Designing a nanobody against a DUF1330 domain-containing protein

The target is a DUF1330 domain-containing protein from Cellvibrionaceae.

Target sequence: MRSYIHVDVNIKDMERFKEYAARIPEIIEKHGGRYIVKGAEPKVIRSSDRIPQYVVVIEFPSVENADNFIKERESFGLTELFNQSTEGRILSVEGCI

Starting nanobody, numbered sequentially: QVQLVESGGGLVQAGGSLRLSCAASGFTVRNGIMYWYRQAPGKEREWVAAISGKNGYTRYADSVKGRFTISRDNAKNTVYLQMNSLKPEDTAVYYCNVLLFLRGGGLDSYWGQGTQVTVSA

Predicted complex (target, then binder):
Amino acid sequence: MRSYIHVDVNIKDMERFKEYAARIPEIIEKHGGRYIVKGAEPKVIRSSDRIPQYVVVIEFPSVENADNFIKERESFGLTELFNQSTEGRILSVEGCI
Amino acid sequence: QVQLVESGGGLVQAGGSLRLSCAASGFTVRNGIMYWYRQAPGKEREWVAAISGKNGYTRYADSVKGRFTISRDNAKNTVYLQMNSLKPEDTAVYYCNVLLFLRGGGLDSYWGQGTQVTVSA
């Protein structure tokens, strides 16, 4: 089963966010990930909570690939850089095909 | 070539109002996310307000919520910050900033030069 990392955020610290965005693609590619939605402002149909400014979906070949990506992202301190620069969430979800 | 030019700063007494403008060129403001940031002496630059390009939703830092309003005029390619009930702690250089989504998924961000706002007690 493929696995998906969903990100939706509002940016609070543009310079820290830009540093994160420049460094993360290399790690995504290393773990076999590819963007299938890359940094698009969503059209809101309905929301009962915050409206994100920026949405990303990354496809990985397996849950193991996605988990290894998350571990390496943390080991390079990119988790902290992302958390300091944004408000939002990251979800890991197994695909259905 | 992307440029952002802020104007409308000045000296104002506490409780007063100012309207800042950010004139944009080299891109259409509807196609990016527009931000206001501010930087007081000796402090890090902090986010103040944002307006999303497509959906027009606005967000504000807690410290300005209810007092400041971000808006835009797409025909003039300009973003505004209406600042009411100003306090001395609002004294800062105010910067306009844009986040642009590039074809192919890249990001660019550009800053204006800033405009000084000084609120006297």
């Amino acid at each position: 089963m493929r696995s998906y990392i969903h990100v939706d955020v509002n940016i609070k610290d543009m310079e820290r966010f830009k540093e994160y965005a420049a460094r993360i693609p290399e790690i995504i590619e290393k773990h076999g990930g590819r963007y299938i939605v890359k940094g698009a402002e969503p059209k809101v149909i309905r929301s009962s909570d915050r409206i994100p400014q920026y949405v990303v979906v990354i496809e990985f070949p397996s849950v193991e690939n996605a988990d290894n990506f998350i571990k390496e992202r943390e080991s390079f301190g990119l988790t902290e850089l992302f958390n300091q620069s944004t408000e939002g969430r990251i979800l890991s979800v197994e695909g259905c095909i | 070539q992307v440029q952002l030019v802020e104007s409308g700063g000045g000296l104002v007494q506490a409780g007063g109002s100012l309207r800042l403008s950010c004139a944009a060129s080299g891109f259409t403001v509807r196609n990016g996310i527009m931000y206001w940031y501010r930087q007081a002496p000796g402090k890090e630059r902090e986010w103040v307000a944002a307006i999303s390009g497509k959906n027009g939703y606005t967000r504000y830092a807690d410290s300005v919520k209810g007092r400041f309003t971000i808006s835009r005029d797409n025909a003039k390619n300009t973003v505004y910050l209406q600042m009411n009930s100003l306090k001395p702690e609002d004294t800062a250089v105010y910067y306009c900033n844009v986040l642009l989504f590039l074809r192919g998924g890249g990001l660019d961000s550009y800053w204006g030069q800033g405009t000084q706002v000084t609120v006297s007690a």

However plausible they seem, the structures and binding effects described here are computed rather than measured.

What happens when the starting nanobody, our first template, receives N55M in CDR2? Predicted binding stays about the same. N55 hydrogen-bonds to the backbone of target P42, whereas methionine finds no steady partner, so that bond appears dispensable. The template is kept.

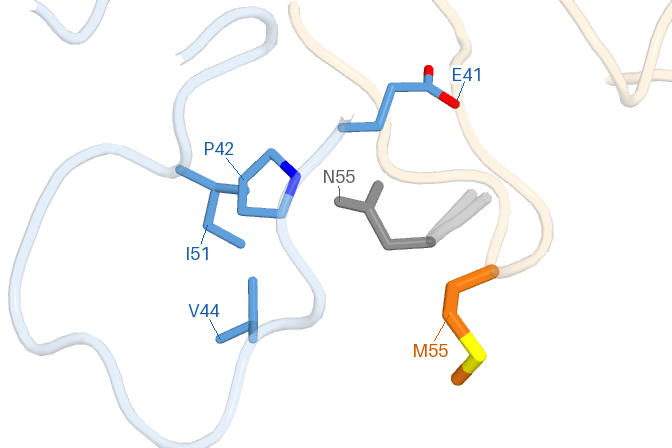
N55M is shown near target E41, P42, V44 and I51, with the old side chain gray, the new one orange and target residues blue. Each close-up shows one of several predicted models, with close polar atoms joined by dashes; the text counts only contacts that most of the models share.

How does F101Y in CDR3 fare? It is computed to be unfavorable and is dropped. Phenylalanine rests against target G39 and Y54, and tyrosine against A40 and Y54. The added hydroxyl gains no hydrogen bond, so it may pay the cost of leaving water without any return.

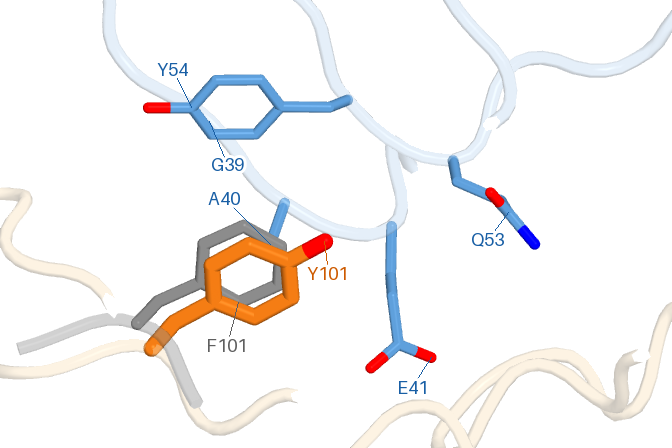
F101Y is shown with target G39, A40, E41, Q53 and Y54.

What about N97S, also in CDR3? This mutation is predicted to boost binding and enters the template. Serine gives up most of asparagine's contact with target M14, but binder Y37 now meets M14, and binder Y35 bonds to the backbone of target I11. The smaller residue may let these neighbors settle differently, although other contacts disappear, including the salt bridge between binder R59 and target E87.

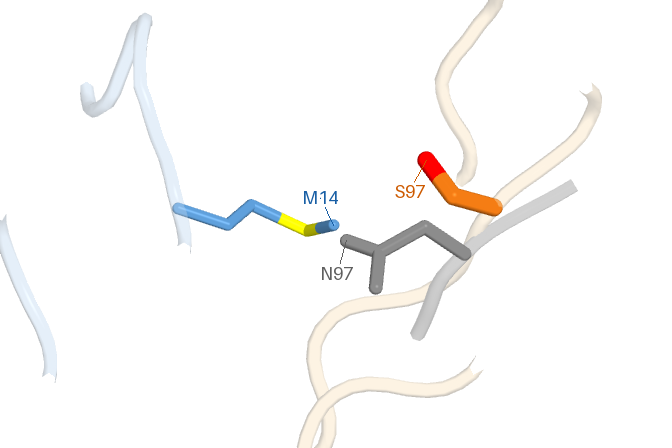
N97S is shown beside target M14.

Suppose a step combines N55Y and R59E in CDR2 with S97N and F101I in CDR3? The set is computed to be favorable and becomes the template, undoing the serine mutation. Y55 lies against target P42 and K43, where asparagine had little hold. Like arginine, E59 touches target N10 and bonds to Q53. It loses a bond to the I11 backbone but adds one to N10 and a salt bridge with K12, despite the like charge of target E87 nearby.

Meanwhile, N97 returns to target M14, I101 contacts G39 and Y54 in place of A40 and Y54, and binder Y57 gains a backbone bond and packing at target V44. No single mutation can take the credit.

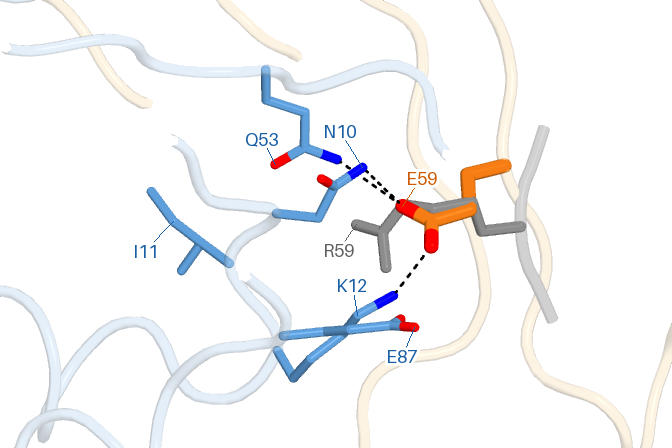
R59E is shown among target N10, I11, K12, Q53 and E87.

What does Y35L do in CDR1? It is predicted to diminish binding, so tyrosine stays. Y35 spans target I11, M14 and Q53 and hydrogen-bonds to Q53, while leucine reaches only M14. This spot seems to need both the ring's reach and its polar tip.

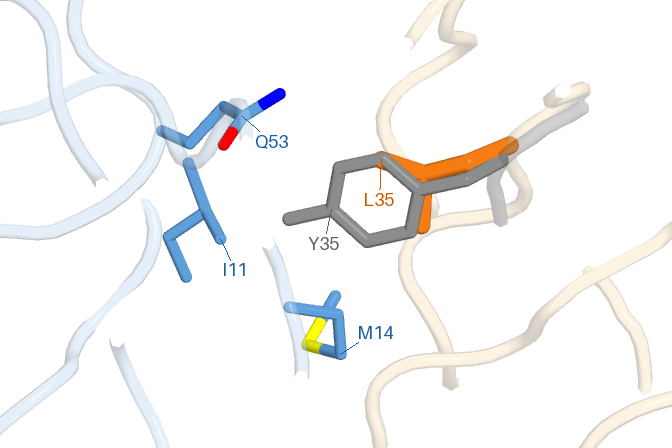
Y35L is shown with target I11, M14 and Q53.

How does the nanobody respond to Y57D in CDR2 together with N97Y, I101Y and G105Q in CDR3? The combination is computed to be strongly unfavorable and is discarded. In the template, Y57 covers target V44 and I51, N97 meets M14, I101 meets G39 and Y54, and G105 grazes K38. The variant cannot be placed reliably, so its contacts are unknown. A charge facing V44 and I51 could be costly, but the blame cannot be assigned.

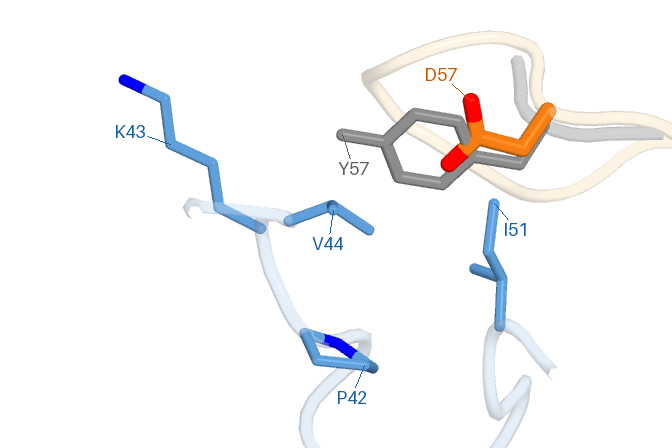
Y57D is shown near target P42, K43, V44 and I51, with the variant laid onto the template's pose.

What follows from L99P in CDR3? The mutation is computed to be roughly neutral and is not kept. Proline touches target M14 just as leucine does. Binder I101 loses its hold on target G39 and Y54, perhaps offset by binder I33 reaching Y54 and binder Y37 reaching M14.

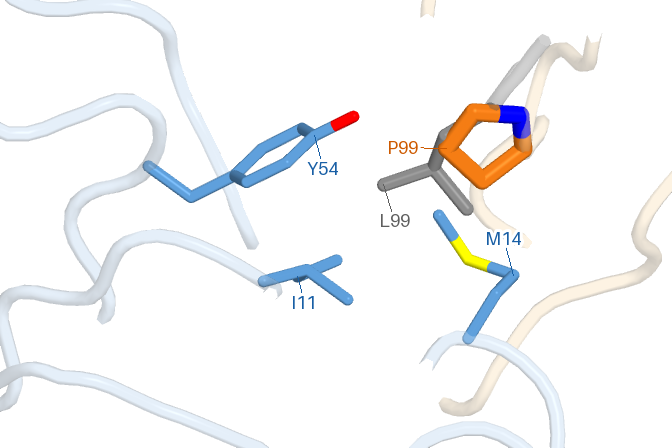
L99P is shown with target I11, M14 and Y54.

And G106S, further along CDR3? Predicted binding hardly moves, and the template stands. Neither residue makes a lasting contact with the target here, so the hydroxyl presumably has little to offer.

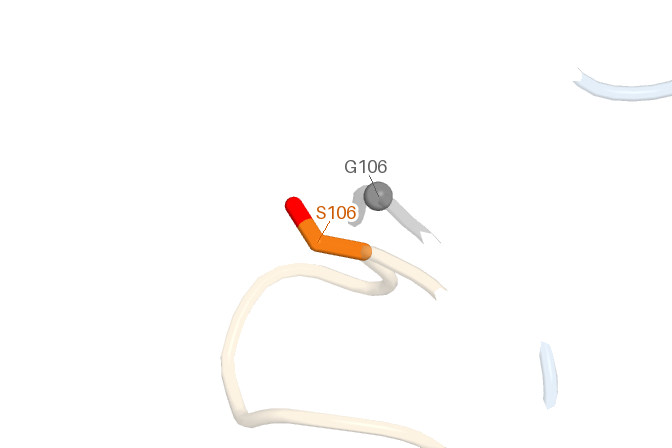
G106S is shown with no target residue close enough to draw.

What if one aromatic replaces another, with Y57W in CDR2? This is predicted to diminish binding sharply and is rejected. Tryptophan still covers target V44 and I51, but bonds to the backbone of P42 instead of V44. The whole nanobody shifts, and binder Y35 loses target I11 and M14. The larger ring probably fits only at the expense of packing elsewhere.

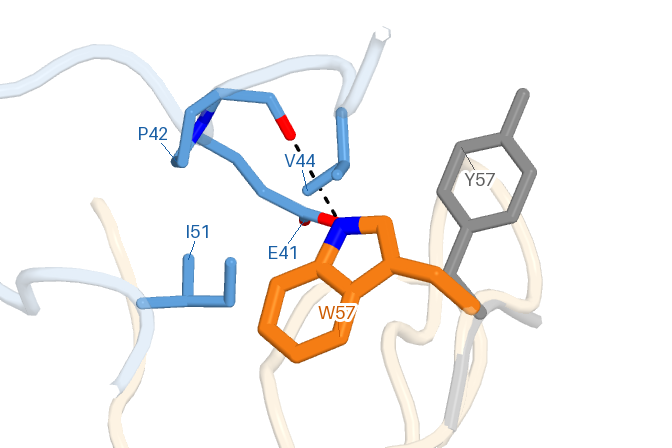
Y57W is shown with target E41, P42, V44 and I51, with the template laid onto the variant's pose.

How does S109R in CDR3 turn out? It is computed to be highly unfavorable, and serine remains. S109 sits against target M14 and K18. Arginine keeps M14 and forms a salt bridge with target E15, but loses K18, while binder Y37 loses its bond to the M14 backbone. A long, positive side chain may fit poorly beside K18, and an exposed salt bridge often repays little.

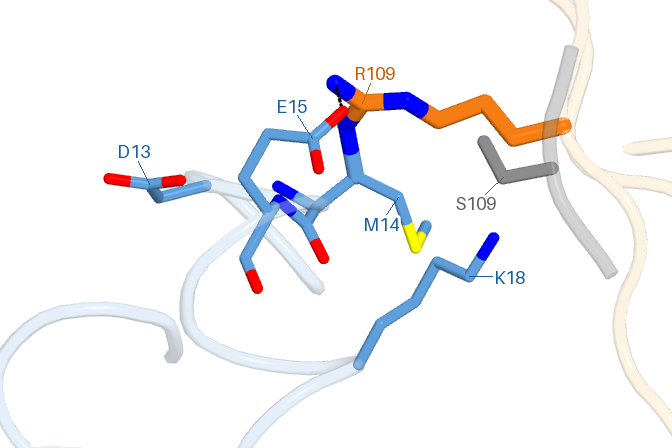
S109R is shown with target D13, M14, E15 and K18.

What is the effect of G53V in CDR2? Binding is predicted to be essentially unchanged, so glycine stays. Its backbone bonds to target E41, which valine only brushes. The backbone of binder G32 picks up a bond to E41, which may compensate.

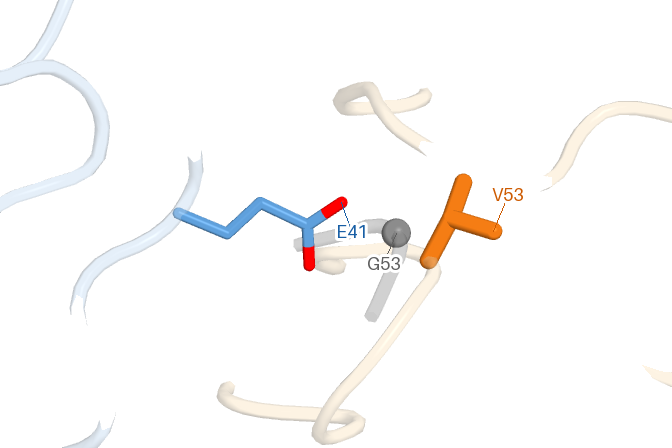
G53V is shown beside target E41.

Does G105Y in CDR3 change anything? It is computed to be about neutral and is left behind. Glycine scarcely reaches target K38, whereas tyrosine leans on it and bonds to it through its own backbone. Binder S52 and Y55 also gain bonds to target E41. These contacts do not explain the lack of improvement.

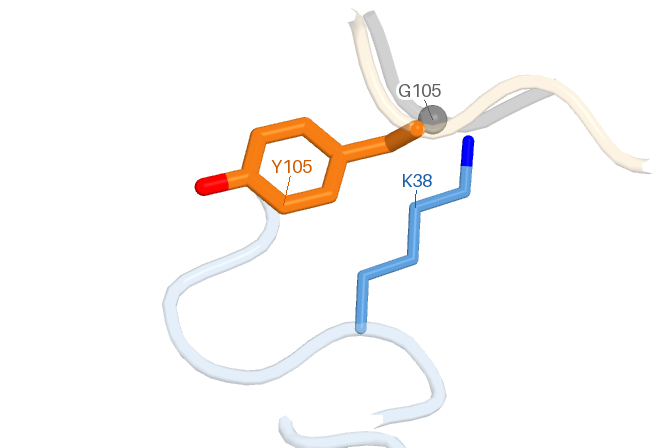
G105Y is shown beside target K38.

What comes of combining Y35H in CDR1, Y57L and E59Q in CDR2, and G105A in CDR3? The step is predicted to diminish binding greatly and is set aside. H35 keeps target M14 but loses I11 and Q53, while L57 keeps packing against V44 but loses the backbone bond and I51. Q59 bonds to target N10 and the I51 backbone but gives up the K12 salt bridge, and A105 adds a backbone bond to K38. The losses at position 35 echo Y35L, though any of these mutations could contribute.

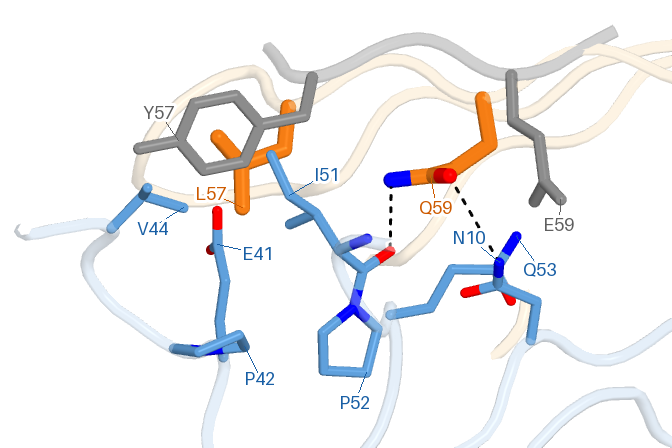
E59Q and Y57L are shown with target N10, E41, P42, V44, I51, P52 and Q53.

How do S52Y, G53Q and Y55R in CDR2 fare alongside N97K in CDR3? Together they are computed to be very unfavorable, and none is kept. In the template, S52 and G53 lie by target E41, Y55 covers P42 and K43, and N97 meets M14. No trustworthy arrangement emerges for the variant. Crowding near E41, or positive charges beside K43 and M14, are possible causes that this step cannot separate.

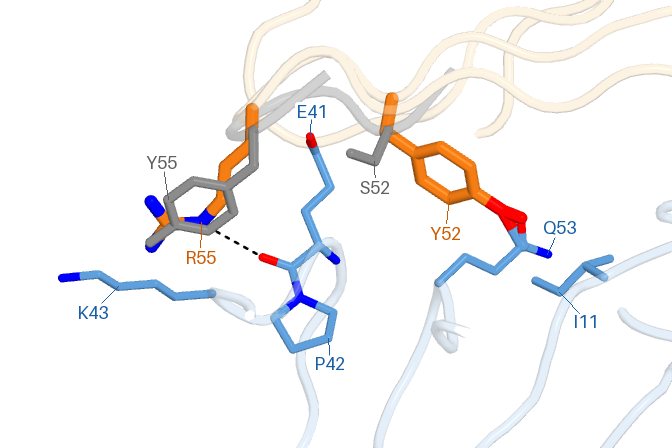
Y55R and S52Y are shown with target I11, E41, P42, K43 and Q53.

What happens with L99A in CDR3? Predicted binding remains level, and the template is unchanged. Alanine retains leucine's contact with target M14, and its backbone bonds to target Y54. As with proline, the result suggests that leucine's bulk is not essential in this template.

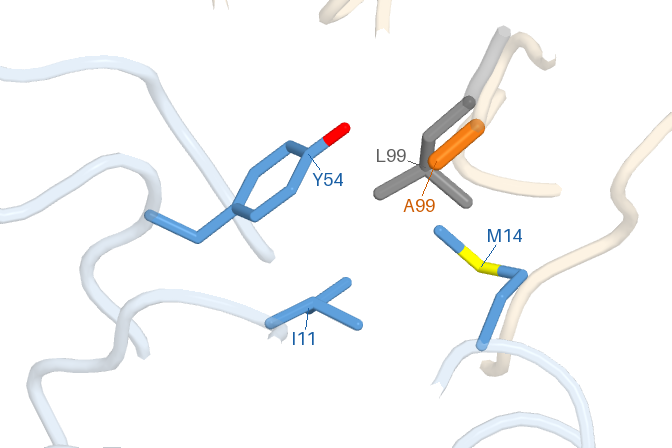
L99A is shown with target I11, M14 and Y54.

What about L107F in the same loop? It is predicted to boost binding and joins the template. Leucine touches target F17 and Y54, while phenylalanine lies along the target helix at F17, K18 and A21. Binder L99 now also reaches target I11, F17 and Y54. The broad ring probably covers the helix's nonpolar surface better while letting L99 fill in beside it.

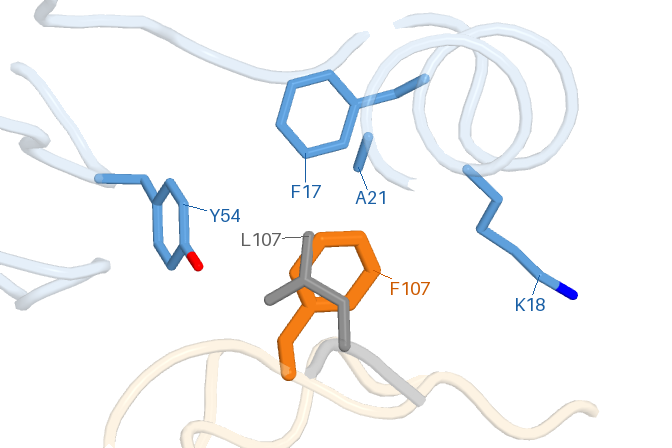
L107F is shown with target F17, K18, A21 and Y54.

This template is the best design overall. It carries N55Y, R59E, F101I and L107F and is predicted to bind far better than the starting nanobody, with a confidently modelled interface.

Final sequence: QVQLVESGGGLVQAGGSLRLSCAASGFTVRNGIMYWYRQAPGKEREWVAAISGKYGYTEYADSVKGRFTISRDNAKNTVYLQMNSLKPEDTAVYYCNVLLILRGGGFDSYWGQGTQVTVSA

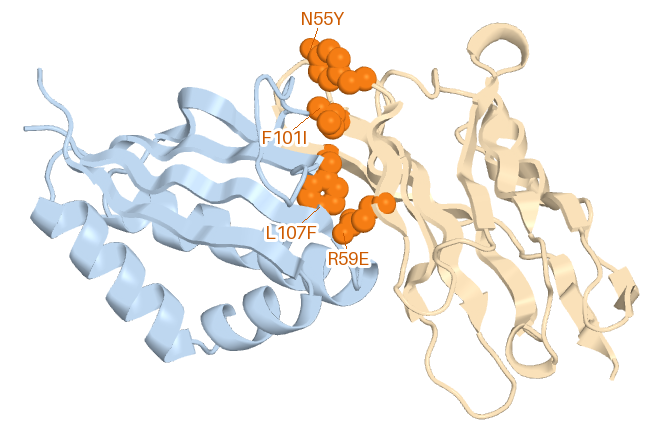
The final complex is shown with the target pale blue, the binder pale orange and side chains that differ from the start as orange spheres.

For this target, the predictions favor nonpolar cover over M14, F17, A21 and Y54, supplied by binder F107, L99 and I101, with framework W111 also against M14. They favor tyrosine at binder positions 35 and 57, where a ring and a hydrogen bond suit target Q53 and V44 respectively, and a small residue at 109. Y55 over target P42 and K43, E59 beside target K12, and I101 are supported only as a group. Binder positions 52 to 55 hold target E41, largely through backbone bonds.

The predictions tolerate the individual mutations tried at binder positions 53, 55, 99, 105 and 106. They argue against leucine at 35, tryptophan at 57, tyrosine at 101 and arginine at 109, and against gaining a new contact at the cost of the fit around target M14.